# A minibinder at the surface of a restriction endonuclease S subunit

The starting design was a 67-residue minibinder set against restriction endonuclease subunit S from Alistipes putredinis.

Target sequence: MYRNNLNIKTQRFHLYDIFQIDMGTKLDKINMQTDNPEVDFVGRANENQGVTAKVNRIDGIQPYKAGNFTLALGGAYLGSCFIQRNDFYTSQNVIVLTPKEDISIEAKLYLSSVIFKESQLGYKAFLNELNPHIKTDFSIPLPITETDKPNWQFMGDYIKTITTLQSKNIQVIHSISC

Starting binder: MKTELPPDRAEYFLSRIILIAEDADSFEITVKEDYVEITYTDFDGKEKDVIISKENYEEAKELIKEL

All structures and binding outcomes described here came from computational prediction, and none was measured.

The binder's first helix laid F13, L14, I17, I18 and A21 against a largely hydrophobic surface formed by target L109, Y110, V114, Y158 and I162. Its second helix and tail ran from Y57, beside target L165, to L67, beside target I83 and I105. Salt bridges joined binder E22 to target K117 and binder E66 to target R85. Each round mutated the best design so far, called the template.

## 1. L67→Y

The model indicated that L67→Y strengthened the interface. The binder's terminal leucine had rested against target I83, R85 and I105. Tyrosine kept those contacts and added hydrogen bonds to target Q49 and the backbone of I83, suggesting that this site suited a larger ring with a polar tip. Contacts also changed along the first helix, so the new bonds were not necessarily the cause. The mutation was carried forward.

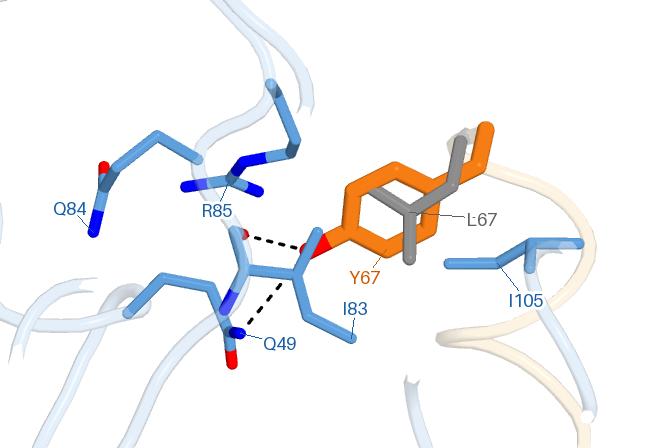
L67→Y beside target Q49, I83, R85 and I105, with the old side chain gray, the new one orange and target residues blue. Only one of the repeated predictions is pictured each time, with dashes for its possible hydrogen bonds; the text follows the consensus of the predictions, so the two can differ.

## 2. Y57→V

Of the template and the Y57→V variant, the better predicted binder was the template, by far. In the second helix, Y57 had lain against target L165 and hydrogen-bonded to its backbone. The variant could not be placed reliably. Valine is short and branches close to the backbone, so it may have both lacked reach and suited the helix poorly.

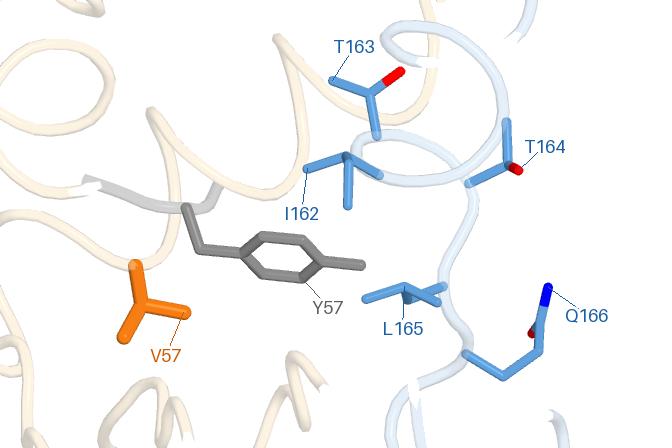
Y57→V overlaid on the template's pose, near target I162, T163 and L165.

## 3. L63→Y

Against the target, L63→Y made for a worse predicted binder. L63, in the second helix, had touched target Q49, whereas the variant had no dependable binding position. The larger ring may have been hard to accommodate there, and leucine stayed.

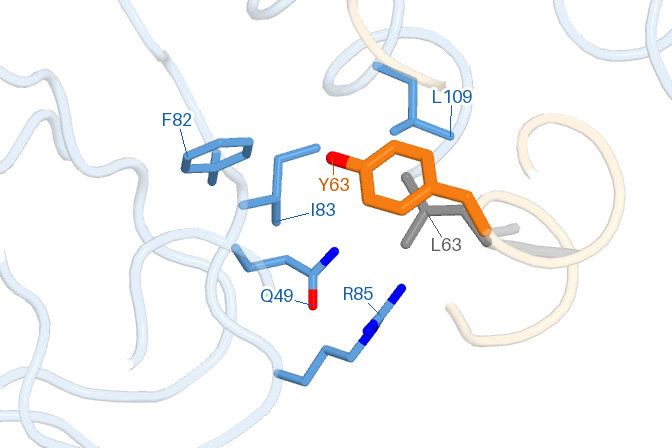
L63→Y among target Q49, F82, I83, R85 and L109.

## 4. I17→L

For I17→L, predicted binding went down. Both isomers reached from the first helix to target Y158 and I162, and the variant added a hydrogen bond from its backbone to Y158. Elsewhere, however, binder A21 and Y57 lost hydrogen bonds to the backbones of target I176 and L165, and binder S15 left target S113. A change in branching apparently unsettled other parts of the interface. The template kept I17.

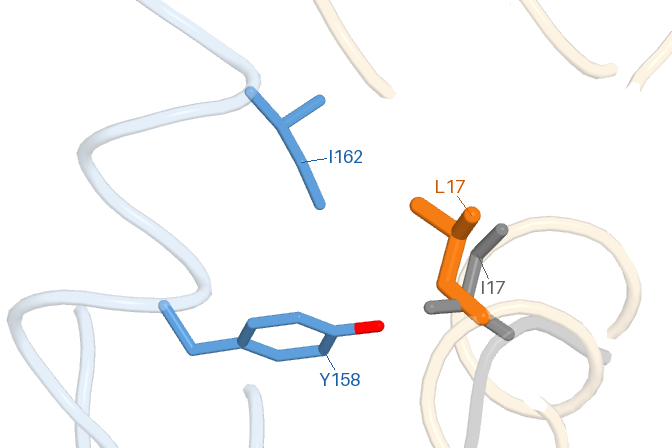
I17→L against target Y158 and I162.

## 5. E22→Q, A24→I, E28→Y and L63→Y

In the model, E22→Q, A24→I, E28→Y and L63→Y together greatly weakened the interface. Binder E22 had paired with target K117, though close to the like charge of target E118. The binder's loop residue A24 had grazed target H174 and S175, its strand residue E28 had met target Q171, and its L63 had met target Q49.

No trustworthy pose emerged, and the set was dropped. Neutral glutamine could not preserve a salt bridge, and L63→Y had already been unfavorable alone, but the individual shares were unresolved.

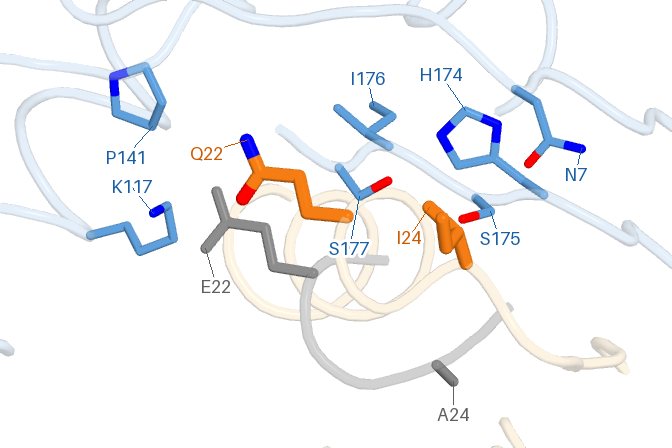
E22→Q and A24→I overlaid on the template's pose, near target K117, H174 and S175.

## 6. P6→T, L14→G, I18→N and Y57→K

Between the template and the variant carrying P6→T, L14→G, I18→N and Y57→K, the prediction strongly favored the template. The backbone of binder loop residue P6 had hydrogen-bonded to target N46. On the binder's helices, L14 had touched target I159, I18 had covered target Y110, V114 and K117, and Y57 had held target L165.

The variant's placement was uncertain. Lost hydrophobic surface and a flexible glycine within a helix were plausible causes, although no single mutation could be blamed.

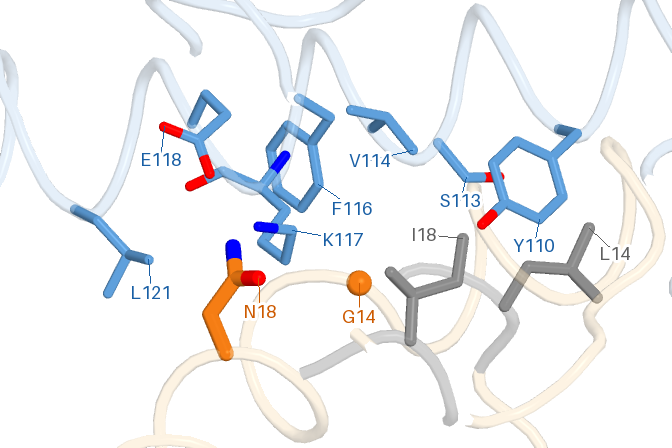
I18→N and L14→G overlaid on the template's pose, near target Y110, V114 and K117.

## 7. Y57→R

Y57→R yielded a binder predicted to be weaker, with no reliable pose, and was set aside. Arginine offered length and hydrogen-bond donors, but its flexible, charged chain was probably a poor substitute for the ring beside hydrophobic target L165. The setback was smaller than with valine.

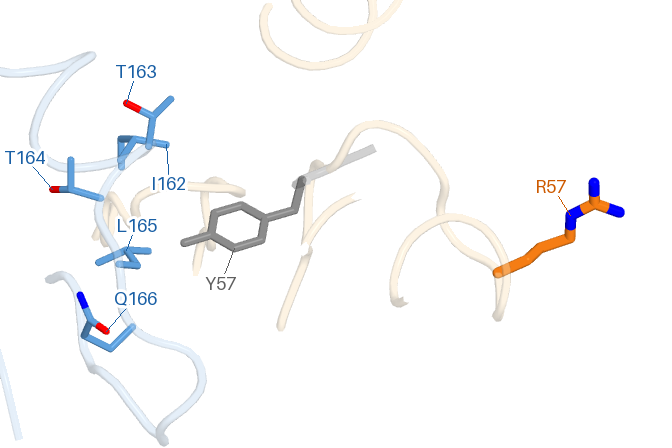
Y57→R overlaid on the template's pose, near target I162, L165 and Q166.

## 8. V31→H

The computed call for V31→H was a fall in binding. V31, on the binder's first strand, had sat against target S167, and the variant's contacts could not be established. Valine favors strands and is compact, so a bulkier, more polar ring may have disturbed either the strand or its fit. Valine was retained.

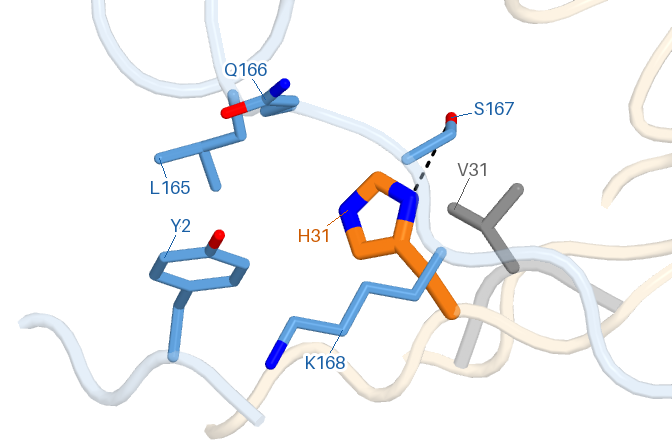
V31→H near target L165, Q166, S167 and K168.

## 9. A21→S

According to the model, A21→S weakened the interface. Late in the first helix, A21 had nestled against target I176 and shared a backbone hydrogen bond with it. Serine lost both interactions and only brushed target Y158. Its hydroxyl may have been costly in a nonpolar spot with no partner to replace water. The template was unchanged.

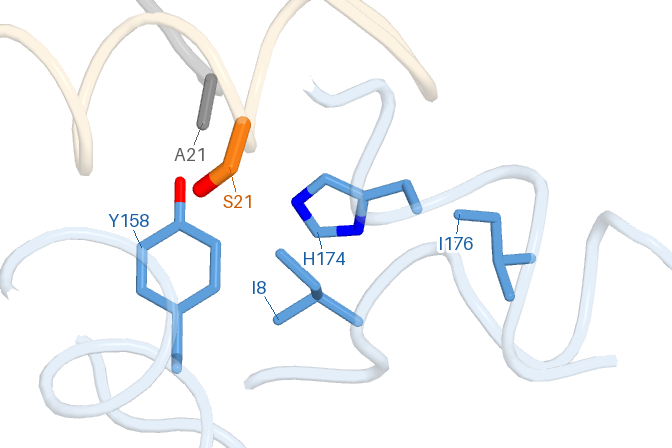
A21→S beside target I8, Y158, H174 and I176.

## 10. D8→K

Of the template and the D8→K variant, neither was clearly the better predicted binder. Binder loop residue D8 had touched target F82 and made a backbone hydrogen bond with target N46, while lysine found no lasting partner. The pose shifted, and the first helix gained contacts with target Y158 as it lost others with target C81, S113 and K117. These changes seemed to cancel, and D8 stayed.

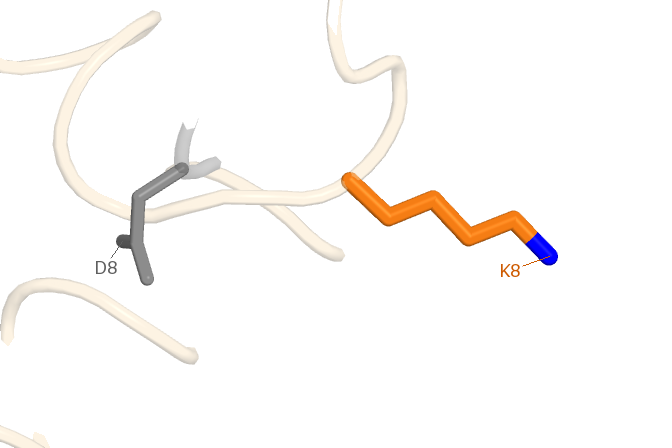
D8→K, with the old binder overlaid on the new pose and no target residue close enough to draw.

## 11. P7→N

P7→N made for a better binder in the prediction. The loop proline had contacted target S80, F82 and F116, yet asparagine made no persistent contact. Instead, binder Y12 engaged target S80 and F116, and binder E11 moved from target C81 and F116 to F82. Binder Y57 also lost its hydrogen bond to target L165. Removing a rigid proline may have let the neighboring helix resettle, though the contacts alone did not explain the gain. N7 entered the template.

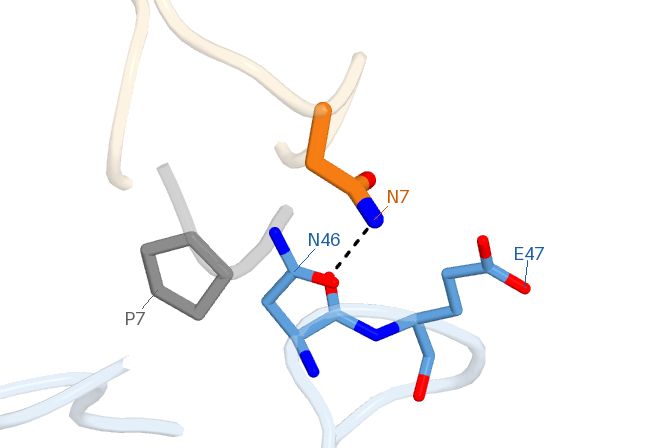
P7→N near target N46 and E47, with the old binder overlaid on the new pose.

## 12. Y12→E

With Y12→E, predicted binding went up. The first-helix tyrosine had hydrogen-bonded to target S80 and leaned on target F116, whereas glutamate held no steady contact. The binder shifted, bringing its L5, P6 and N7 to target Y77, N46 and F116, respectively, while its L14 left target I162 and its S15 left target S113. Any benefit thus appeared indirect, perhaps from the reseated loop. E12 was kept.

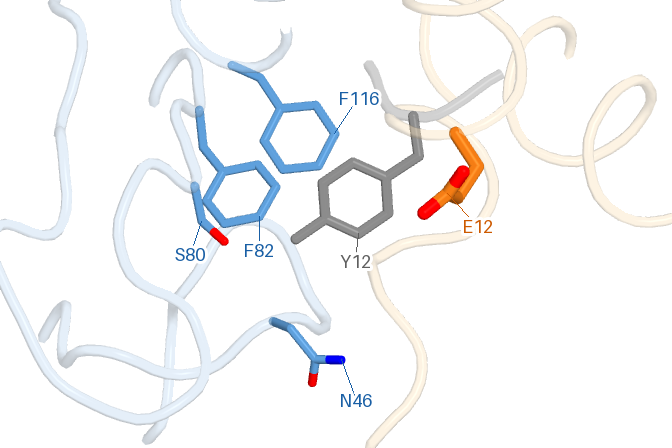
Y12→E near target N46, S80, F82 and F116.

## 13. E11→Q, L19→E, Y57→L and E58→D

The model found that E11→Q, L19→E, Y57→L and E58→D jointly strengthened the interface. In the first helix, Q11 kept the hydrogen bond to the backbone of target C81 but gave up contact with target F82 and F116. Binder E19 lay against target K117 as leucine had, adding a complementary charge without a salt bridge.

In the second helix, Y57 had by now bonded to the backbones of target I162 and L165, while L57 only skimmed target I162 and T163. Binder D58 lost glutamate's faint contact with target S167. Uncharged, helix-friendly leucine may have suited position 57 better than earlier replacements, or its companions may have offset a cost. All four were carried forward, with the credit undivided.

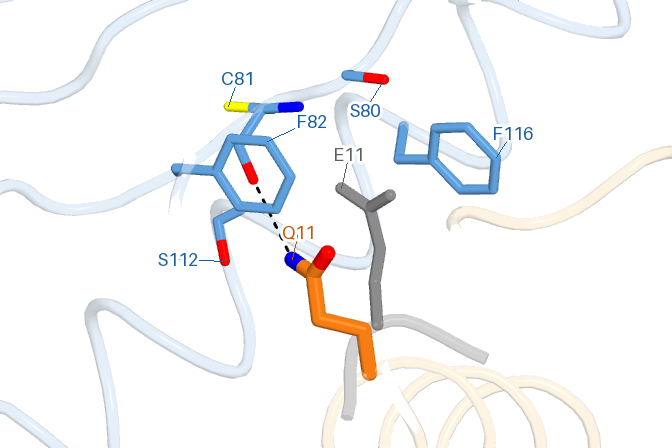
E11→Q beside target S80, C81, F82 and F116.

## 14. F27→E

Between the template and the F27→E variant, the prediction had no clear preference. On the first strand, glutamate preserved phenylalanine's contact with target Y158, hydrogen-bonded to it, touched target L6 and paired backbones with target N4. Binder E28 gained a salt bridge to target R3, while binder P6 left target F116. The cost of partly burying a charge may have offset the added bonds. F27 remained.

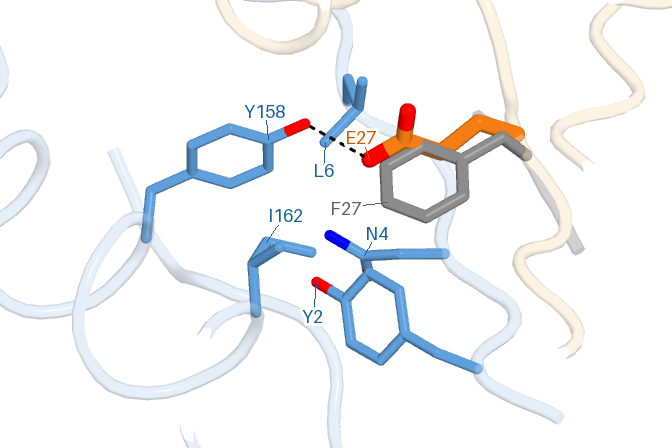
F27→E among target N4, L6, Y158 and I162.

## 15. I20→F

I20→F produced a far worse predicted binder and was discarded. I20, in the first helix, had made no stable contact with the target, and the variant could not be positioned with confidence. Contacts therefore offered no explanation, although the larger ring might have disrupted the binder's own packing.

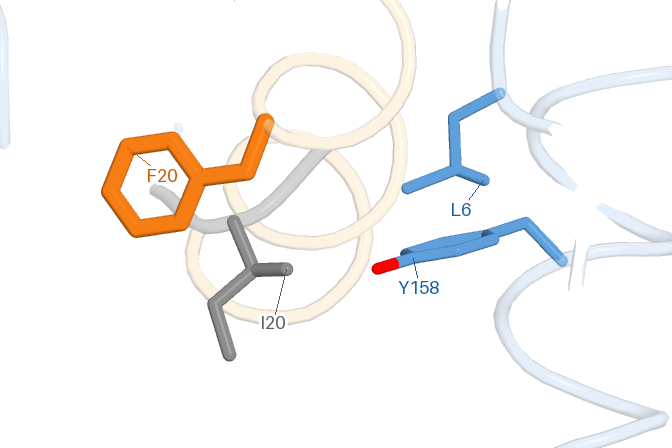
I20→F overlaid on the template's pose, near target L6 and Y158.

## 16. Y67→F

For Y67→F, computed binding was essentially flat. Without the hydroxyl, the terminal residue lost its hydrogen bonds to target Q49 and I83, but still lay against target I83, R85 and I105 and also reached Q84. Other contacts appeared, including a hydrogen bond from binder D8 to target Q49. This suggested that the ring mattered more than its hydroxyl. The template kept tyrosine.

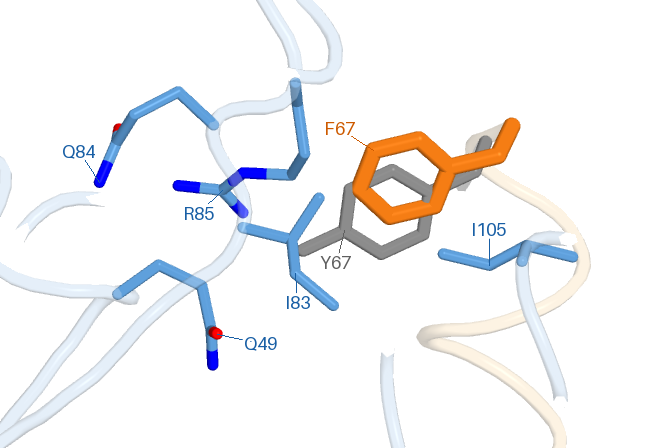
Y67→F beside target Q49, I83, Q84, R85 and I105.

## 17. I18→N

In the model, I18→N severely weakened the interface. I18 had extended from the first helix to target Y110, and the variant found no convincing pose. Asparagine probably could not replace that hydrophobic contact. Previously tried only in combination, the mutation was damaging by itself and was rejected.

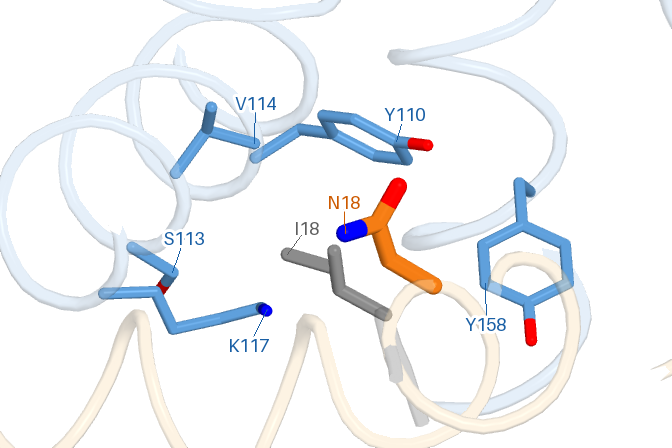
I18→N overlaid on the template's pose, near target Y110, V114 and K117.

## The final design and what the target wants

The best design came from round 13 and carried P7→N, E11→Q, Y12→E, L19→E, Y57→L, E58→D and L67→Y. It was predicted to bind far better than the start, with a confidently modelled interface.

Final binder: MKTELPNDRAQEFLSRIIEIAEDADSFEITVKEDYVEITYTDFDGKEKDVIISKENLDEAKELIKEY

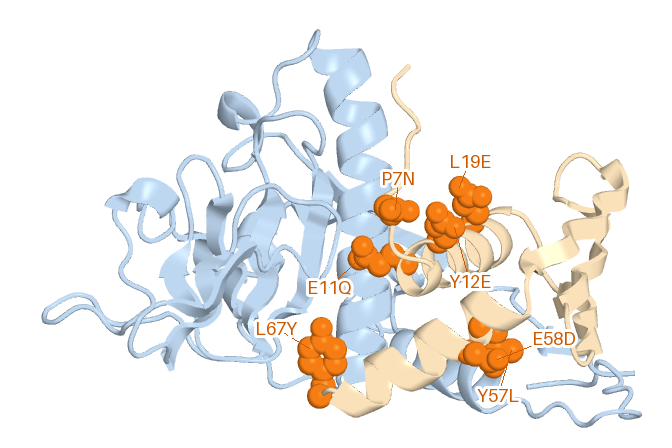
The final complex, with the target pale blue, the binder pale orange and side chains that differ from the start as orange spheres.

The predictions favored a nonpolar face on the first helix: isoleucine at 17 against target Y158 and I162, isoleucine at 18 against target Y110, and alanine at 21 beside target Y158. They also favored compact V31 near target S167, leucine at 63 by target Q49, and an aromatic ring at 67 against target I83, R85 and I105. Binder F13, L14, I29 and I64 extended the hydrophobic contact, and acidic E22 and E66 paired with target K117 and R85, though none of these was tested alone.

Polar residues were preferred at binder positions 7 and 12, even without direct contacts. Position 57 carried tyrosine or, alongside other mutations, leucine. The predictions argued against valine or arginine there, polar replacements at 18 and 21, leucine at 17, and bulky rings at 20, 31 and 63.